The target was the transcription factor Pcc1 from Candidatus Lokiarchaeota archaeon. Its binding site comprised an exposed strand edge and the largely hydrophobic face of a neighboring helix.

Target sequence: MSSQKSYSIESTITFNFDNSDLRDFSFKAYHPELEIFKTDRSNIIMSKKDSRNLEFKIKSRDITAFRASINDIISFGKVFEGVSSLCEKYTSK

Starting design, a 70-residue minibinder: DEDERVDAFIEVLLKIAFRPRGIEITIKNVKDKEEARELIEIILKILEDKFGVDIEDVKAEVERALEKVE

All structures and effects on binding were computed, and none was tested experimentally.

In the starting model, binder residues 22 to 28 paired backbone to backbone with the target strand from Glu10 to Asn16. A binder helix laid Leu39, Ile42, Ile43, Ile46, Leu47, Lys50 and Phe51 along the target helix from Ile63 to Lys78. Each variant was made from the running best, initially this design, and its replacements were carried forward only if predicted binding improved.

The first variant combined asparagine 29 to leucine, valine 30 to methionine, leucine 47 to tyrosine and lysine 50 to aspartate. Relative to the running best, predicted affinity was greatly lowered. Asn29 had hydrogen-bonded to target Tyr7 and Ser8, while Leu47 and Lys50 had covered target Ile74. No reliable complex emerged, so the damage could not be traced to one replacement.

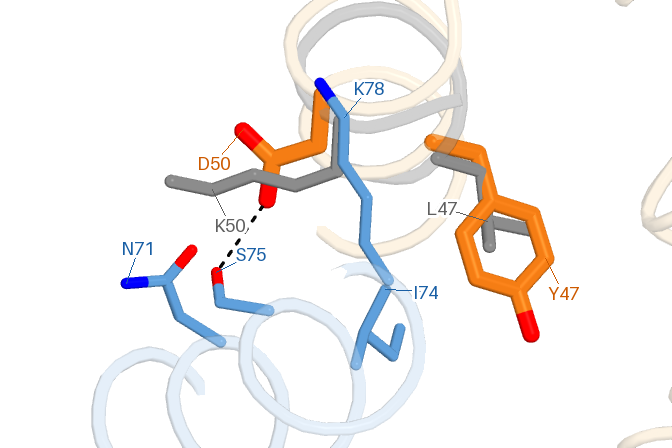
Lysine 50 to aspartate and leucine 47 to tyrosine, with old side chains gray, new ones orange, and target Asn71, Ile74, Ser75 and Lys78 blue. Dashes in these pictures mark polar contacts in a single prediction; some don't hold up in repeat predictions, and the text doesn't count them.

Phenylalanine 18 to tyrosine, proline 20 to serine and arginine 21 to leucine were expected to raise affinity. Tyr18 kept the contact with target Glu81 and added a hydrogen bond to target Lys78, while Ser20 only grazed target Asp18, where proline had rested. Arg21 had lain against target Asn16, near the like charge of target Arg52; Leu21 instead met target Phe15 and Phe17. Less repulsion, hydrophobic packing and the new bond may each have helped. This became the running best.

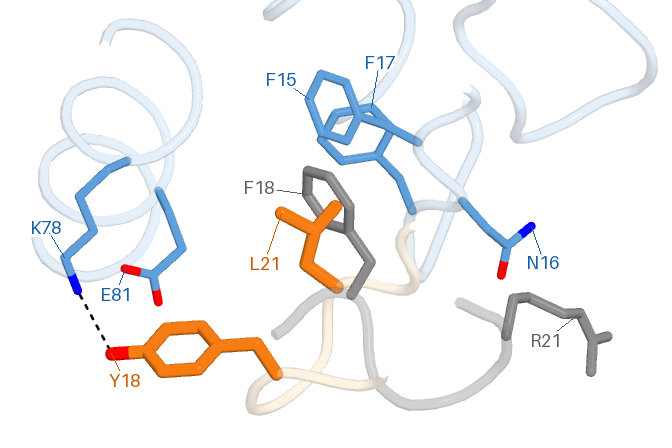
Arginine 21 to leucine and phenylalanine 18 to tyrosine near target Phe15, Phe17, Lys78 and Glu81, with the old binder overlaid on the new pose.

With glutamate 24 to aspartate, isoleucine 25 to lysine and phenylalanine 51 to proline in place, the binder was predicted to fall far short of the running best. It could not be placed with confidence. Ile25 had touched target Ile13, and Phe51 target Ile74 and Lys78, so a charge in a hydrophobic seam and a proline in the helix were plausible causes.

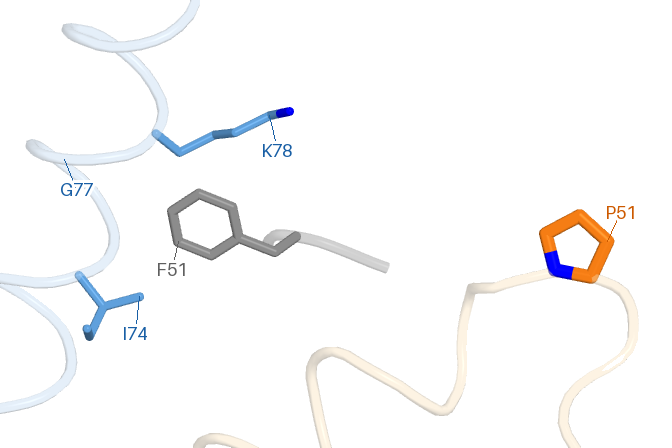
Phenylalanine 51 to proline near target Ile74, Gly77 and Lys78, overlaid on the earlier pose.

The variant with arginine 19 to threonine, lysine 28 to histidine and lysine 31 to leucine was a weaker predicted binder. His28 kept the backbone bond to target Glu10 and gained a hydrogen bond to target Thr12, and position 31 still had no stable contact. However, Arg19's salt bridge and Tyr18's packing with target Glu81 disappeared, perhaps outweighing the gains.

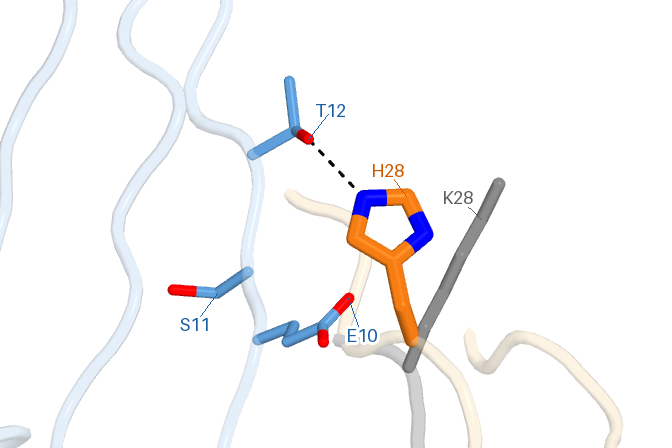
Lysine 28 to histidine beside target Glu10, Ser11 and Thr12.

When threonine 26 to leucine, asparagine 29 to lysine and leucine 47 to tyrosine were made, modeled binding was far worse. Leu26 preserved the pairing with target Thr12, Lys29 formed a salt bridge with target Glu10, and Tyr47 still met target Ile74. Yet the hydrogen bond to target Ser8 was lost, and binder Ile25 left target Ile13, suggesting that the bulkier residues had disturbed the fit.

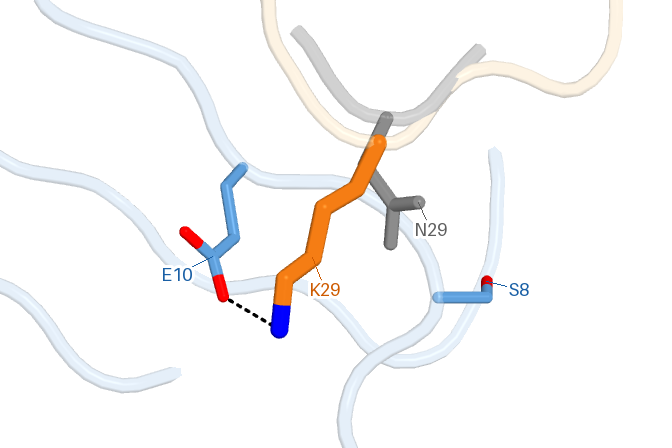
Asparagine 29 to lysine beside target Ser8 and Glu10.

Introduced together, leucine 21 to arginine, leucine 39 to phenylalanine, isoleucine 46 to alanine and leucine 47 to valine were a large setback for predicted binding. Phe39 and Val47 retained their partners, but Arg21 gave up target Phe15 and Phe17, and Ala46 no longer reached target Ile70 or Asn71. Thinner hydrophobic coverage was a likely cause.

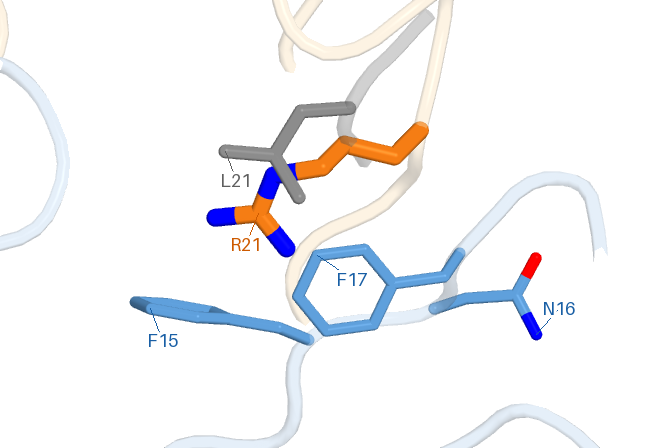
Leucine 21 to arginine beside target Phe15, Asn16 and Phe17.

The next variant carried isoleucine 25 to threonine, asparagine 29 to methionine, isoleucine 43 to serine and lysine 50 to tryptophan. Its computed affinity was sharply lowered, and its placement was uncertain. The isoleucines had rested on target Ile13 and Phe66, nonpolar surfaces that small polar side chains probably suited poorly.

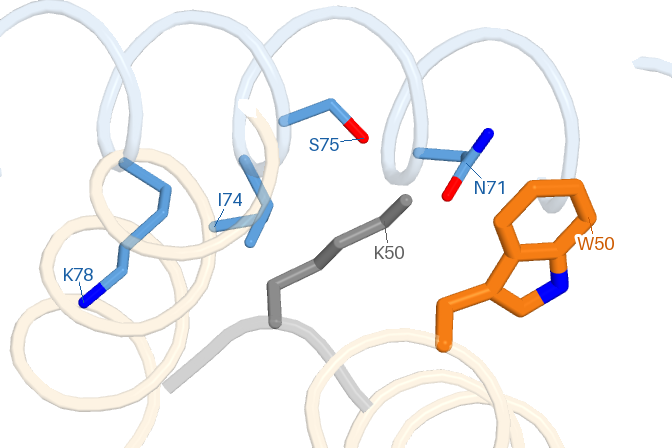
Lysine 50 to tryptophan near target Asn71, Ile74, Ser75 and Lys78, overlaid on the earlier pose.

Isoleucine 25 to alanine, isoleucine 46 to serine and phenylalanine 51 to histidine were expected to lower affinity. Ser46 hydrogen-bonded to target Asn71, and His51 to the backbone of target Ile74. In exchange, they gave up packing against target Ile70 and Lys78, and Ala25 hardly reached target Ile13. The polar bonds apparently did not repay the lost packing.

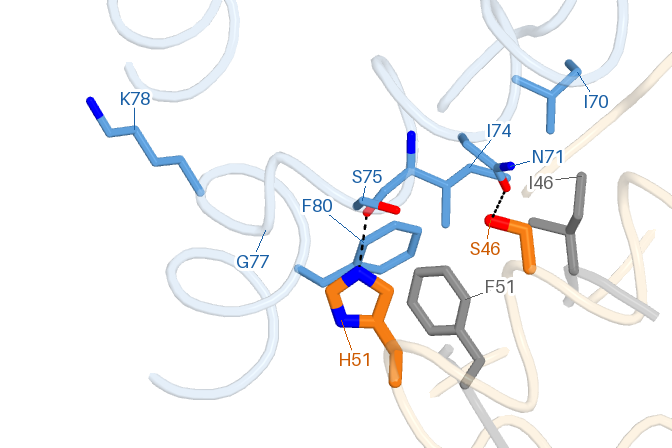
Phenylalanine 51 to histidine and isoleucine 46 to serine near target Ile70, Asn71, Ile74 and Lys78.

With arginine 5 to serine, lysine 28 to methionine, isoleucine 43 to glutamine and isoleucine 46 to methionine in place, the binder was predicted to underperform the running best badly. No dependable arrangement was found. Ile43 had covered target Phe66, and Ile46 target Ile70 and Ile74, so a polar amide and a flexible methionine may have loosened the helix packing.

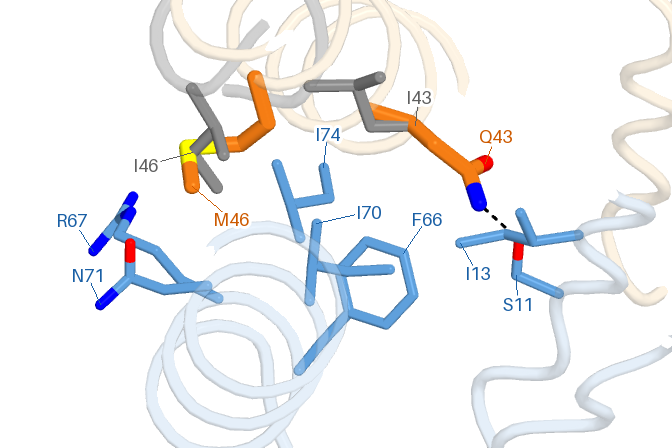
Isoleucine 46 to methionine and isoleucine 43 to glutamine near target Ile13, Phe66, Ile70 and Ile74.

The variant with arginine 5 to serine, leucine 21 to isoleucine, glutamate 24 to arginine and glutamate 38 to leucine was computed to be a weaker binder. Positions 24 and 38 kept their contacts. Ser5 lost target Tyr7, and Ile21 met target Glu81 instead of Phe15 and Phe17, probably a poorer setting for a hydrocarbon side chain.

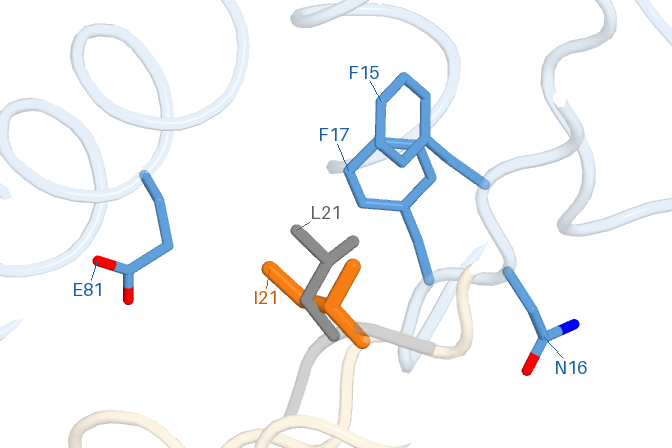
Leucine 21 to isoleucine near target Phe15, Phe17 and Glu81.

Once isoleucine 27 to alanine, leucine 39 to threonine and isoleucine 46 to leucine were made, the design was predicted to bind much worse. Leu46 kept the same partners, but Thr39 lost target Ile63, and Ala27 lost light contacts with target Ile9, Ser11 and Phe66. Binder Ile25 also left target Ile13. The smaller residues may have left a gap between strand and helix.

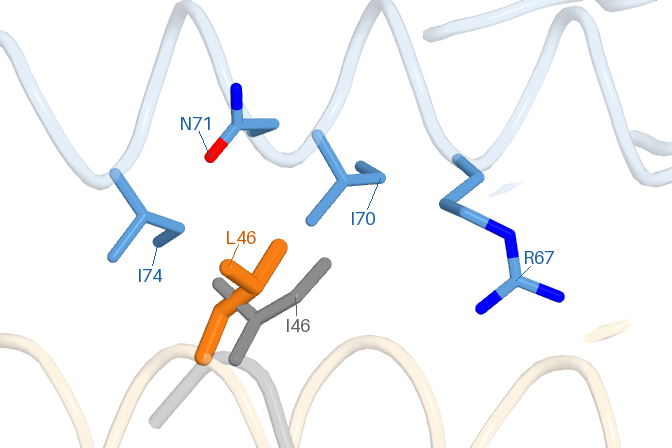
Isoleucine 46 to leucine beside target Arg67, Ile70, Asn71 and Ile74.

Together, arginine 5 to asparagine, arginine 19 to asparagine and glycine 22 to leucine were a setback for modeled binding. Leu22 kept the backbone bond to target Asn16 and added packing there. Asn5 lost target Tyr7, and the salt bridge from position 19 to target Glu81 became a hydrogen bond, either of which could have contributed.

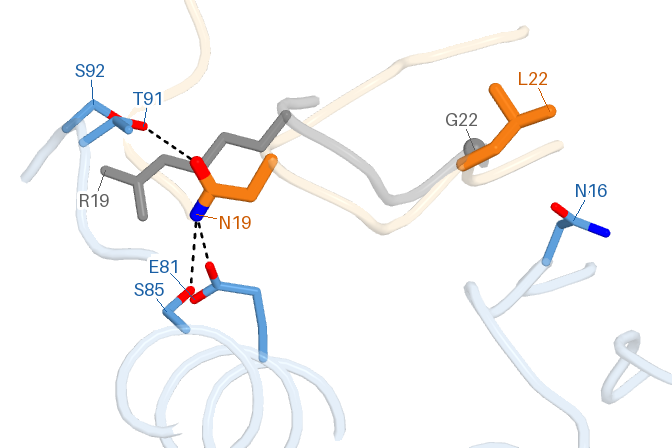
Glycine 22 to leucine and arginine 19 to asparagine near target Asn16, Glu81 and Ser85.

Another variant combined arginine 5 to proline, leucine 47 to alanine and phenylalanine 51 to tyrosine. Predicted affinity fell far below that of the running best. Tyr51 added a hydrogen bond to the backbone of target Lys78, but Pro5 lost target Tyr7 and Ala47 lost target Ile74. Polar links to target Ser75 and Glu81 also vanished, suggesting a looser fit along the helix.

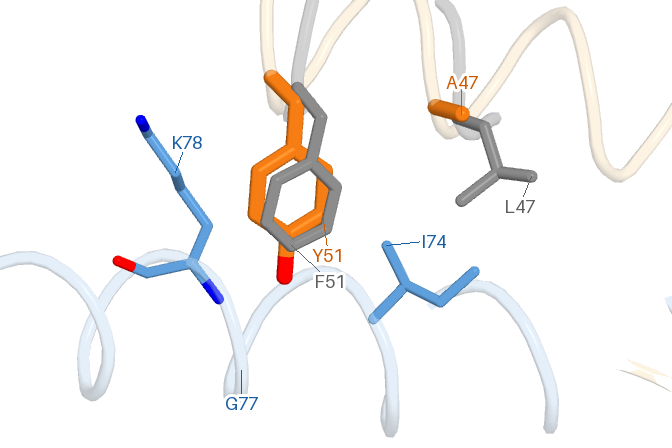
Phenylalanine 51 to tyrosine and leucine 47 to alanine beside target Ile74, Gly77 and Lys78.

Glycine 22 to alanine, isoleucine 25 to glutamate and leucine 39 to isoleucine were expected to lower affinity severely. The model gave no trustworthy complex. As with lysine earlier, a charge at position 25 probably suited target Ile13 poorly, although neither variant tested it alone.

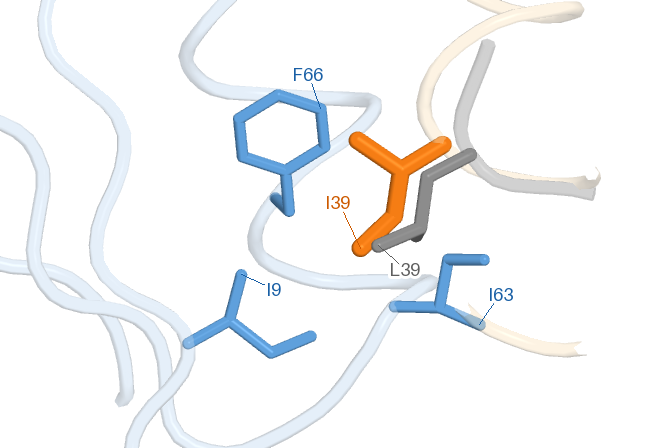
Leucine 39 to isoleucine near target Ile9, Ile63 and Phe66.

With arginine 5 to phenylalanine, leucine 21 to alanine, isoleucine 25 to threonine and phenylalanine 51 to methionine in place, predicted binding trailed the running best by a wide margin. Phe5 lost target Tyr7, Ala21 lost target Phe15, Thr25 only brushed target Ile13, and Met51 traded target Lys78 for Gly77. These scattered losses probably added up.

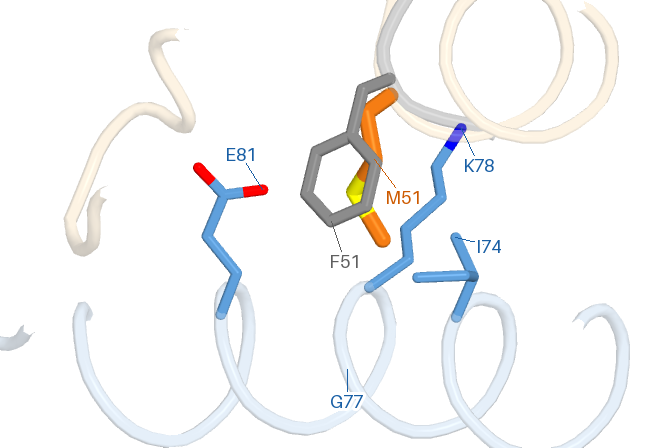
Phenylalanine 51 to methionine near target Ile74, Gly77, Lys78 and Glu81.

The variant with lysine 28 to serine, asparagine 29 to lysine, glutamate 35 to glutamine and isoleucine 46 to valine was a stronger predicted binder. Ser28 added a hydrogen bond to the backbone of target Glu10. Lys29 made a backbone bond and a salt bridge with that same glutamate, and bonded to the backbone of target Tyr7 rather than Ser8. Gln35 settled against target Ile9 and Ile63, where the charged glutamate had made no lasting contact, and Val46 still covered target Ile70 and Ile74.

These gains apparently outweighed the loss of Tyr18's and Arg19's contacts with target Glu81 and Leu21's with target Phe15. No replacement could take sole credit, and Lys29 had also appeared in a variant that fared poorly. All four entered the running best.

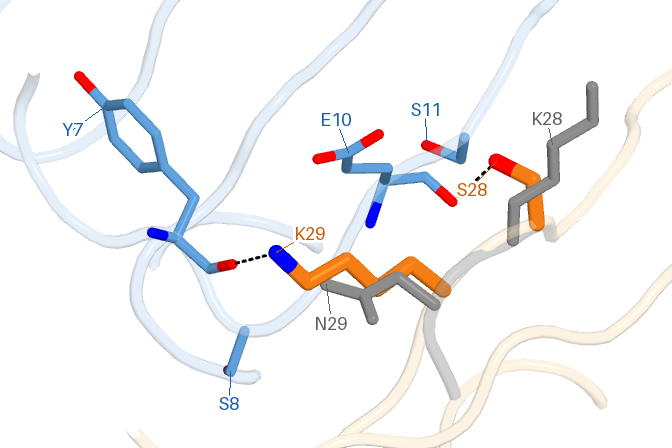
Asparagine 29 to lysine and lysine 28 to serine beside target Tyr7, Ser8, Glu10 and Ser11.

When lysine 15 to proline, lysine 50 to arginine and phenylalanine 51 to leucine were made, computed binding was far worse. Arg50 gained hydrogen bonds to target Asn71 and Lys78, while Leu51 lost target Glu81. Position 15 had no stable target contact, but proline lacks a backbone hydrogen-bond donor and may have disrupted the binder's own strand.

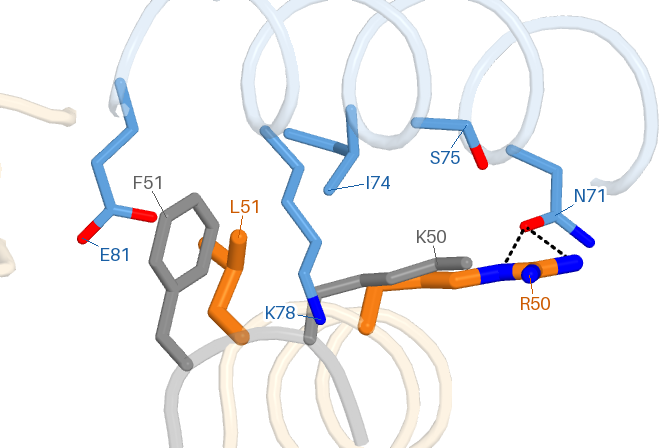
Lysine 50 to arginine and phenylalanine 51 to leucine near target Asn71, Ile74, Lys78 and Glu81.

Introduced into the running best, isoleucine 27 to leucine, glutamate 48 to arginine and lysine 50 to arginine were a major predicted setback. Leu27 reached target Phe66, Arg50 again bonded to target Asn71, and position 48 stayed off the interface. The contacts did not explain the decline.

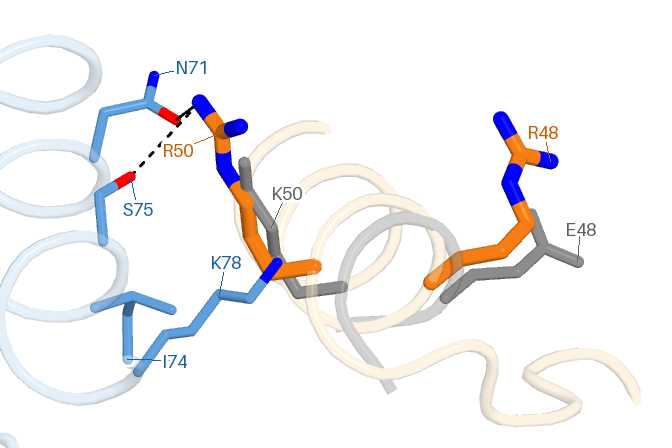
Lysine 50 to arginine and glutamate 48 to arginine, with target Asn71, Ile74, Ser75 and Lys78.

A further variant carried isoleucine 27 to leucine, valine 30 to methionine and isoleucine 55 to valine. Its expected affinity was greatly lowered. Leu27 again met target Phe66, position 30 still only skimmed target Ser8, and position 55 remained out of contact. Nothing at the interface accounted for this, though Leu27's recurrence hinted at a problem with the binder's internal packing.

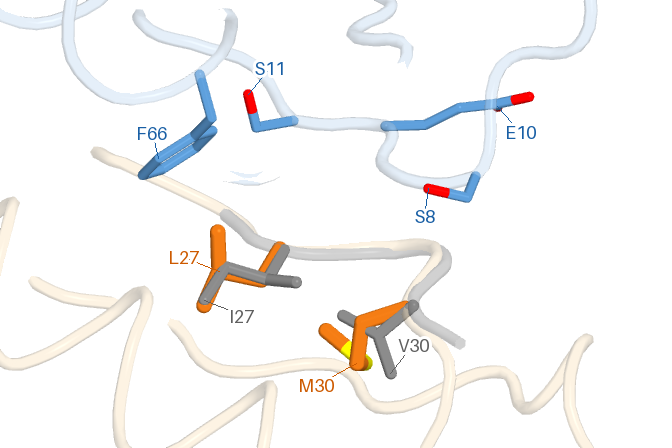
Isoleucine 27 to leucine and valine 30 to methionine near target Ser8, Glu10, Ser11 and Phe66.

The best design overall combined phenylalanine 18 to tyrosine, proline 20 to serine, arginine 21 to leucine, lysine 28 to serine, asparagine 29 to lysine, glutamate 35 to glutamine and isoleucine 46 to valine. It had a confidently modeled interface and was predicted to bind far better than the starting design.

Its sequence: DEDERVDAFIEVLLKIAYRSLGIEITISKVKDKEQARELIEIILKVLEDKFGVDIEDVKAEVERALEKVE

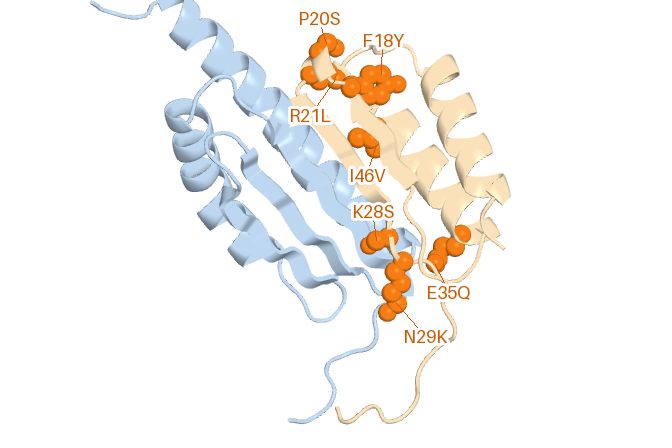
The whole final complex, with the target pale blue, the binder pale orange and side chains that differ from the start as orange spheres.

The predictions favored a binder that held both the target's strand and its helix. On the strand, this meant backbone pairing through binder positions 22, 24, 26, 28 and 29, with hydrophobic side chains at 23 and 25 against target Phe15 and Ile13. On the helix, it meant aliphatic residues at binder positions 39, 42, 43, 46 and 47 over target Phe66, Ile70 and Ile74, followed by Lys50 bonding to target Ser75 and Phe51 against target Ile74 and Lys78. Serine 28 and lysine 29 near target Glu10, neutral glutamine 35 and valine 46 were favored as a group. So were Tyr18, Ser20 and Leu21, although they were not among the final interface's main contacts.

Because replacements always came in groups, the cautions were inferences. The predictions disfavored variants with charged or small residues at binder position 25, polar residues at 43, proline within a strand or helix, or departures from Ile27, Leu47, Lys50 and Phe51. Extra hydrogen bonds repeatedly failed to rescue variants that had thinned the hydrophobic packing around target Ile13 and Ile74.